User: What surface does this nanobody cover on its target, a DUF721 domain-containing protein from Burkholderiales?

Target sequence: MTPDALRIEEAISRSTPLARLQHLLKESQARLAVVRSVVPPALGPHLKPGPIDEAGWTLLVANAAVGAKVRQLLPRLEDALRARGMQVTAIRIRVQ

Starting nanobody: EVQLLESGGGEVQPGGSLRLSCAASGFAVSDAIMSWYRQAPGKQREWVSTIETDGITEYAESVKGRFTISRDNAKNTLYLQMSSLRAEDTAVYYCAAILELGGDNKYRVYWGQGTLVTVKP

A model of the two together, with the target as the first chain:
Amino acid sequence: MTPDALRIEEAISRSTPLARLQHLLKESQARLAVVRSVVPPALGPHLKPGPIDEAGWTLLVANAAVGAKVRQLLPRLEDALRARGMQVTAIRIRVQ
Amino acid sequence: EVQLLESGGGEVQPGGSLRLSCAASGFAVSDAIMSWYRQAPGKQREWVSTIETDGITEYAESVKGRFTISRDNAKNTLYLQMSSLRAEDTAVYYCAAILELGGDNKYRVYWGQGTLVTVKP
Repeated sequence: MTPDALRIEEAISRSTPLARLQHLLKESQARLAVVRSVVPPALGPHLKPGPIDEAGWTLLVANAAVGAKVRQLLPRLEDALRARGMQVTAIRIRVQ
Repeated sequence: EVQLLESGGGEVQPGGSLRLSCAASGFAVSDAIMSWYRQAPGKQREWVSTIETDGITEYAESVKGRFTISRDNAKNTLYLQMSSLRAEDTAVYYCAAILELGGDNKYRVYWGQGTLVTVKP
């Protein structure tokens, strides 16, 4: 291995679990910001960012009524996310 | 294996009527939240109408009283009956299905390829 290749591998191995967690949190918040920009304004405060995992993105909602409204809007939310390069495969809606 | 195929689009004069169909395969339309969306040139896709699994319907204000969403579970097909058509209704119309995966409030959206409706002046 060349010296430059060793330095590249060392930089990658220095990524911490905290740095990866911060990245996923930042991504979830960015997705929520997009969602808030397209839902009715009254709905926005009732939404919170949830985890991202292999199965998709969790969107936290204040109550079941908010969840039902979000579920109806999912195609519009997907379109807005896709338009900004934040394509998701599935969305879990969880009441907190 | 989920597929949605829209049909029934075409050219119509103002005040005219069209019925759009969306043939579904890979799932039962009665098990999904089914929606119509439309996209006019240069605009974002906008919601038109939804039929819930329990049959409750909702409409965008711009189409209330002119459009009717329905489904035929035996034919596994979603419909949009459009009447009193206006120039501003010109768009590509898309069928969308919202399916719950595994009963865990995890949802996936599926889209058709669209059918063009042109209302000529």

Model: It covers a helix running from target Arg71 to Arg82 and a neighbouring strand, Ala90 to Ile93. The nanobody's CDR3 loop pairs with that strand, while CDR and framework side chains meet the helix. All structures and binding outcomes here are computed predictions, not measurements. Numbering is sequential along each chain.

User: Would changing binder Ile98 to Val be preferred for engaging the target?

Model: Yes, it is predicted to bind far better. In CDR3, Ile98 rests against target Pro75, whereas the smaller valine meets both Leu74 and Pro75, perhaps letting the helix sit closer. This variant becomes the working design.

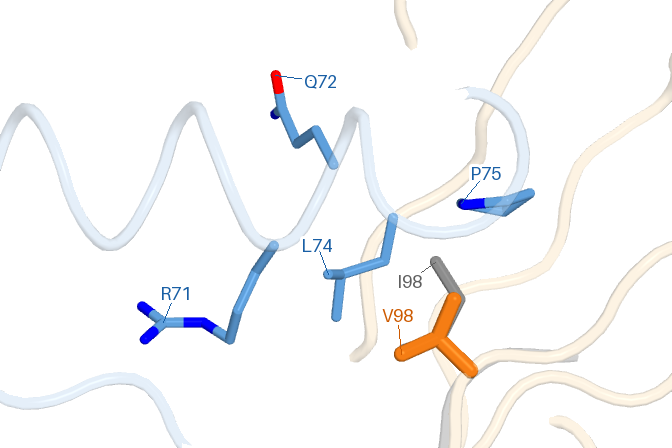
Ile98 to Val, with the old side chain gray, the new one orange, and target Arg71, Gln72, Leu74 and Pro75 blue. Dashes in these pictures mark polar contacts in a single prediction; the discussion ignores those that don't recur across predictions.

User: Could Tyr107 to Thr give the binder a tighter hold?

Model: No, the modelled hold is far looser. This CDR3 tyrosine lies against target Arg71, Leu74 and Ile93 and makes a backbone hydrogen bond with Ile91. With threonine, no reliable pose emerges, probably because it cannot span helix and strand as the ring does.

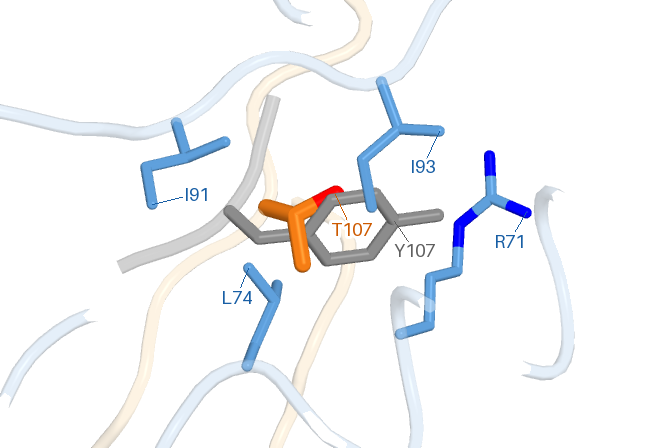
Tyr107 to Thr, with target Arg71, Leu74, Ile91 and Ile93.

User: With Glu52 to Leu and Asp104 to Tyr, is binding tightened or loosened?

Model: Greatly loosened, by the prediction. Glu52 in CDR2 hydrogen-bonds to target Gln72, and Asp104 in CDR3 forms a salt bridge with target Arg92. The variant cannot be placed confidently, and losing either polar contact could be responsible.

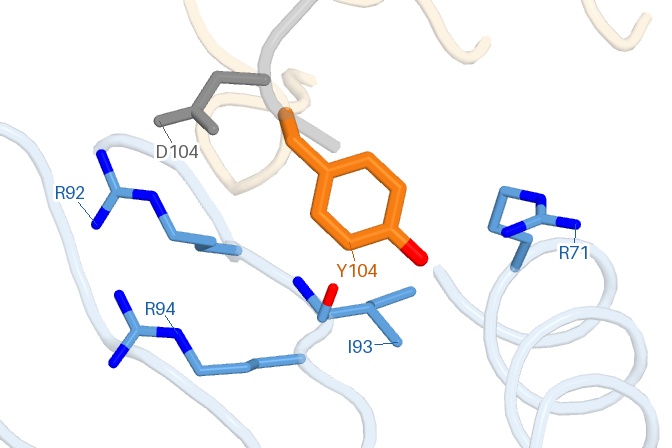
Asp104 to Tyr, laid onto the earlier pose, with target Arg71, Arg92, Ile93 and Arg94.

User: Would the Asn105 to Phe variant bind less well than the working design?

Model: Yes, it is expected to bind far less well. Asn105 in CDR3 pairs its backbone with that of target Ile93, and phenylalanine leaves the pose uncertain. A backbone contact alone does not explain this.

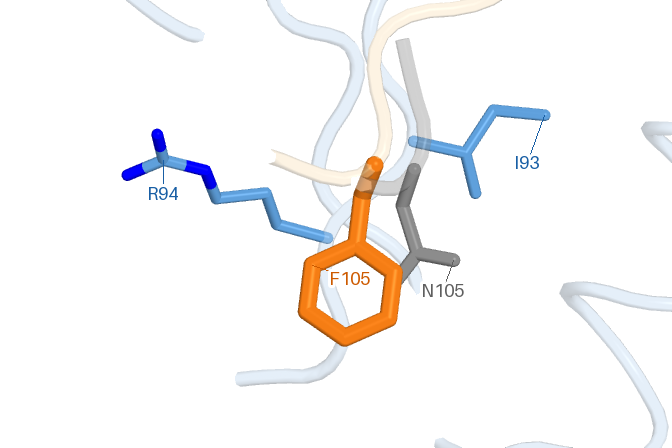
Asn105 to Phe, with target Ile93 and Arg94.

User: True or false: with Ile33 to Gln, the binder no longer binds as well.

Model: False; predicted binding is better. Ile33 in CDR1 leans on target Arg71, while glutamine's amide hydrogen-bonds to that residue's backbone, which seems to suit this spot more. The working design gains Gln33.

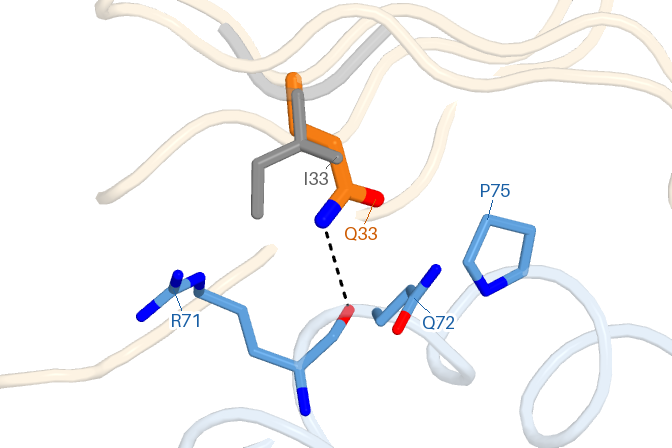
Ile33 to Gln, with target Arg71, Gln72 and Pro75.

User: Characterise the binding outcome of Val98 to Gly with Tyr107 to Trp.

Model: Severely impaired binding is predicted. Both original residues touch target Leu74, and the variant has no dependable pose. Glycine may leave a hollow and tryptophan may crowd its site, but their effects cannot be separated.

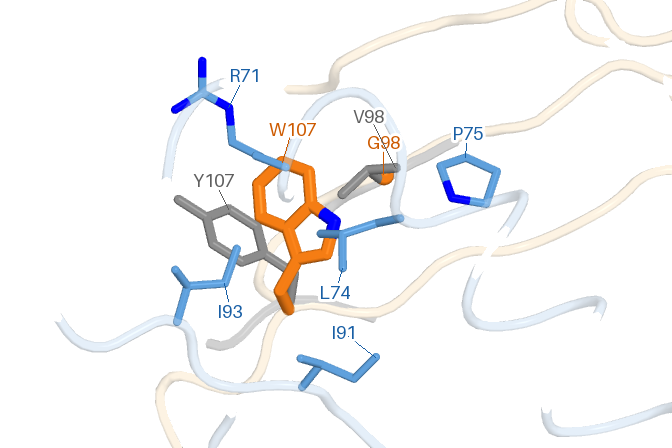
Tyr107 to Trp and Val98 to Gly, laid onto the earlier pose, with target Arg71, Leu74, Pro75, Ile91 and Ile93.

User: Would Gln33 to Glu with Glu58 to Asn be preferred over the working design?

Model: No, the working design is predicted to bind better. Glu33 trades the hydrogen bond to target Arg71's backbone for a salt bridge with its side chain. In CDR2, Asn58 loses Glu58's hydrogen bond to target Gln72, though binder Glu52 gains one. The new contacts apparently fail to repay the losses.

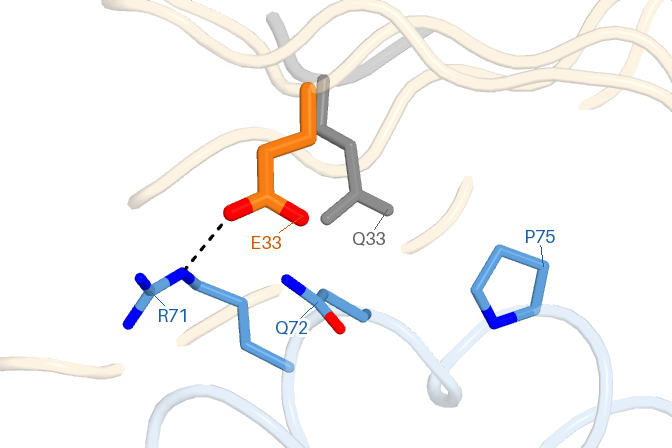
Gln33 to Glu, with target Arg71, Gln72 and Pro75.

User: Could Gln33 to Tyr give a tighter hold?

Model: No, the computed hold is much looser. Tyrosine still hydrogen-bonds to target Arg71, but the bond to its backbone is gone. A rigid ring may fit poorly where a flexible amide can reach in.

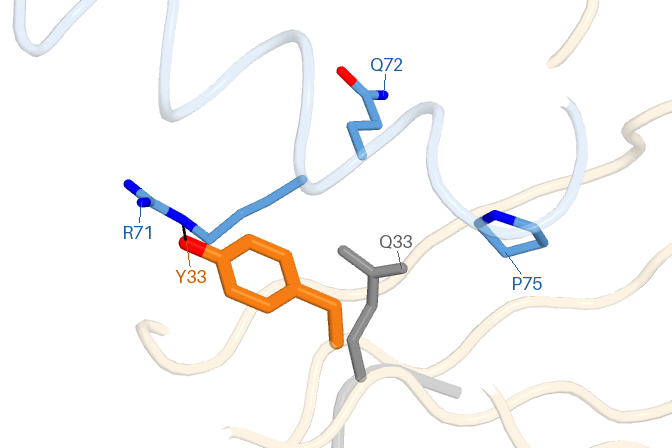
Gln33 to Tyr, with target Arg71, Gln72 and Pro75.

User: With Val98 to Ile, is binding tightened or loosened?

Model: Sharply loosened, in the model. Isoleucine keeps target Leu74 and Pro75 and adds Arg71, while binder Gln33 gains contacts with target Arg71 and Gln72. Those gains do not explain the drop, but the result again suggests that valine is the better size.

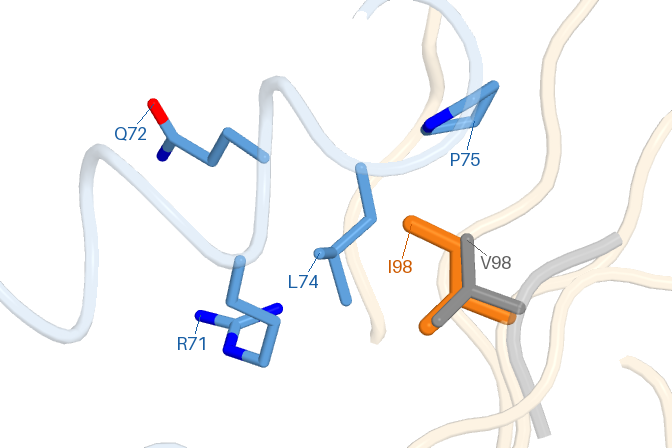
Val98 to Ile, with target Arg71, Gln72, Leu74 and Pro75.

User: Would the Val109 to Tyr variant bind less well?

Model: Yes, far less well, as predicted by the model. Val109 in CDR3 sits against target Leu74, Pro75 and Glu78. Tyrosine keeps Glu78 but shifts to Thr89, Ala90 and Ile91, and binder Val98 loses target Leu74. The bulk seems to disrupt packing on the helix.

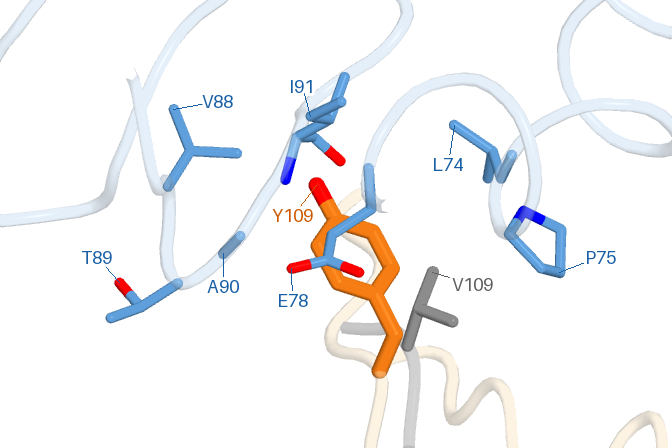
Val109 to Tyr, with target Leu74, Pro75, Glu78 and Val88 through Ile91.

User: True or false: with Glu58 to His and Lys106 to Leu, the binder no longer binds as well.

Model: False; it is expected to bind better. In CDR3, Leu106 removes a positive charge beside target Arg92, keeps contact with Ala90 and Arg92, and adds Ile91. His58 only grazes target Gln72, but binder Glu52 and Gln33 now hydrogen-bond to that residue, and binder Tyr37 bonds to the backbone of target Arg76. Relief of repulsion is plausible, though neither change can take sole credit. Both enter the working design.

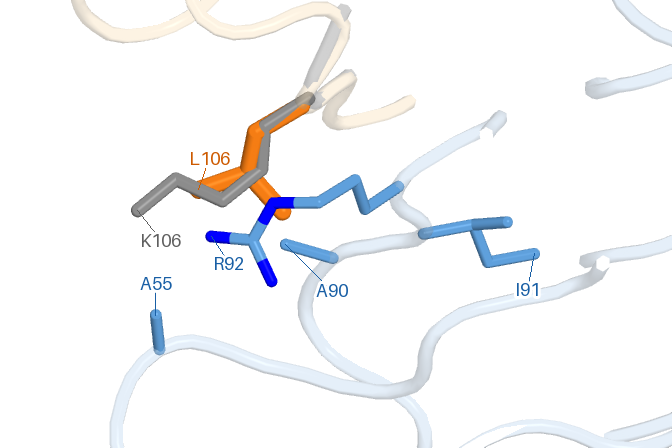
Lys106 to Leu, with target Ala55, Ala90, Ile91 and Arg92.

User: Characterise the binding outcome of Asn105 to Gln.

Model: Predicted binding is essentially unchanged. The backbone bond to target Ile93 persists, and a new salt bridge from binder Glu52 to target Arg71 brings no evident benefit. Asn105 stays.

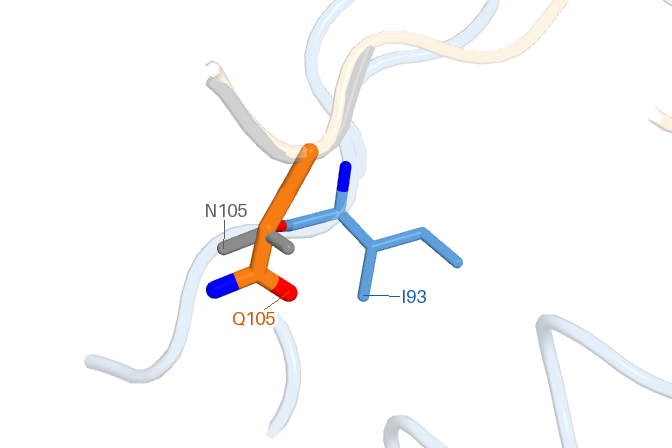
Asn105 to Gln, with target Ile93.

User: Would the Tyr107 to Phe variant be preferred?

Model: No; the two are predicted to bind about equally. Phenylalanine preserves the contacts with target Arg71, Leu74, Ile91 and Ile93, suggesting that the ring matters and the hydroxyl is dispensable. The working design keeps Tyr107.

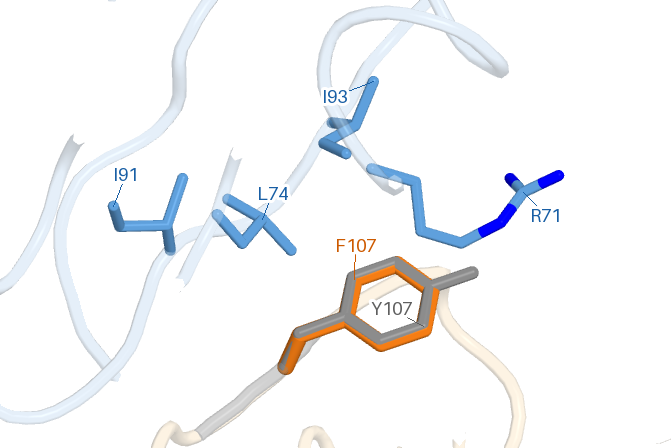
Tyr107 to Phe, with target Arg71, Leu74, Ile91 and Ile93.

User: Could Tyr107 to Pro give a tighter hold?

Model: No, a far looser hold is predicted, with no trustworthy pose. Proline lacks both the aromatic ring and a backbone NH, so it probably spoils the packing and the pairing with target Ile91.

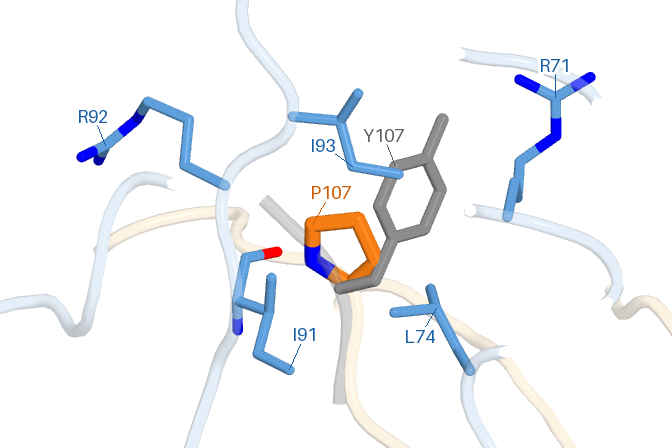
Tyr107 to Pro, laid onto the earlier pose, with target Arg71, Leu74 and Ile91 through Ile93.

User: With Val98 to Met and Leu106 to Glu, is binding tightened or loosened?

Model: Greatly loosened, by the look of the model. Met98 extends to target Arg71. Glu106 gives up target Ile91 and forms a salt bridge with Arg92, while binder Asp104 loses its own. Binder Gln33 loses its bond to target Arg71's backbone, and binder Ala96 leaves target Pro75. Crowding at the helix or competition between the acids could contribute.

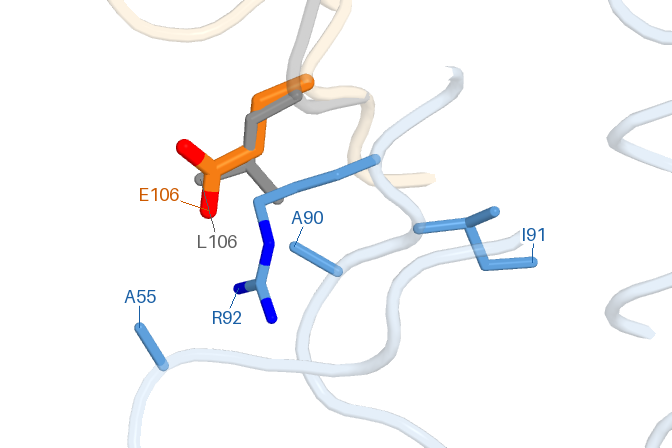
Leu106 to Glu, with target Ala55, Ala90, Ile91 and Arg92.

User: Would Asn105 to Val with Tyr107 to His bind less well?

Model: Yes, computed binding is far weaker. Both positions keep their contacts, and binder Asp104 and Leu106 gain target Arg94 and Ala55, respectively. However, binder Gln33 and Glu52 lose their hydrogen bonds to target Gln72. Those losses or histidine's smaller, more polar ring may matter, and valine cannot be ruled out.

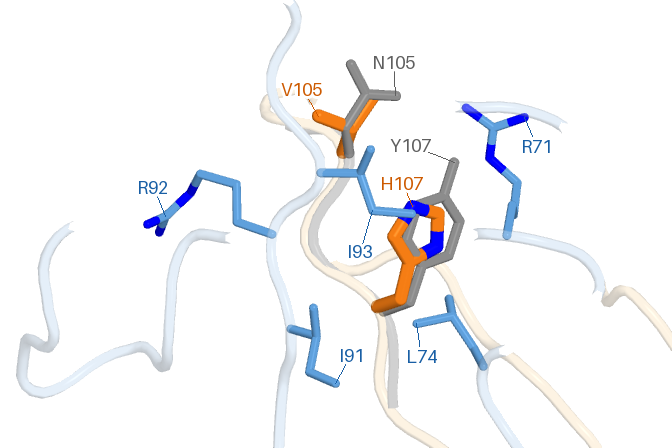
Tyr107 to His and Asn105 to Val, with target Arg71, Leu74 and Ile91 through Ile93.

User: True or false: with Asn105 to Leu, the binder no longer binds as well.

Model: False; it is predicted to bind about as well. Leucine keeps the backbone bond to target Ile93, and the loss of packing between binder Arg45 and target Asp79 has little apparent cost. Asn105 stays.

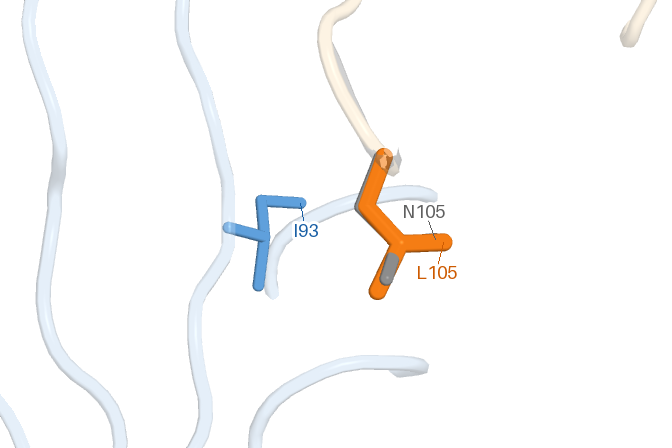
Asn105 to Leu, with target Ile93.

User: Which design ranks best overall?

Model: The one carrying Ile33 to Gln, Glu58 to His, Ile98 to Val and Lys106 to Leu. It is predicted to bind far better than the start, with a confidently modelled interface.

Its sequence: EVQLLESGGGEVQPGGSLRLSCAASGFAVSDAQMSWYRQAPGKQREWVSTIETDGITHYAESVKGRFTISRDNAKNTLYLQMSSLRAEDTAVYYCAAVLELGGDNLYRVYWGQGTLVTVKP

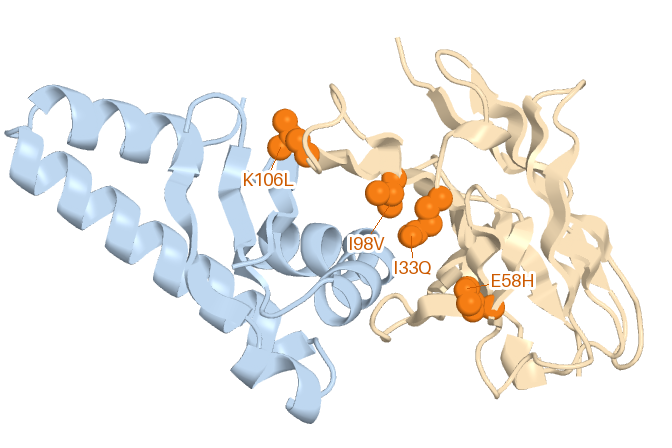
The whole final complex, target pale blue and binder pale orange, with side chains that differ from the start as orange spheres.

User: What does this target want from a binder?

Model: The predictions favor compact nonpolar side chains over target Leu74 and Pro75, here valines at binder positions 98 and 109, with tyrosine or phenylalanine at 107 bridging helix and strand. They favor glutamine at binder 33 to reach the helix backbone and, at least alongside His58, leucine over lysine at 106.

Along the strand, the favored design keeps backbone pairing with target Ile91 and Ile93 and a salt bridge from binder Asp104 to target Arg92. On the helix, framework Tyr37 and Trp111 cover target Pro75, binder Arg45 pairs with target Asp79, and binder Glu52 bonds to target Gln72.

In the binder, position 105 tolerates asparagine, glutamine or leucine, but phenylalanine is disfavored. The predictions also argue against extra bulk at 98, tyrosine at 33 or 109, and threonine or proline at 107.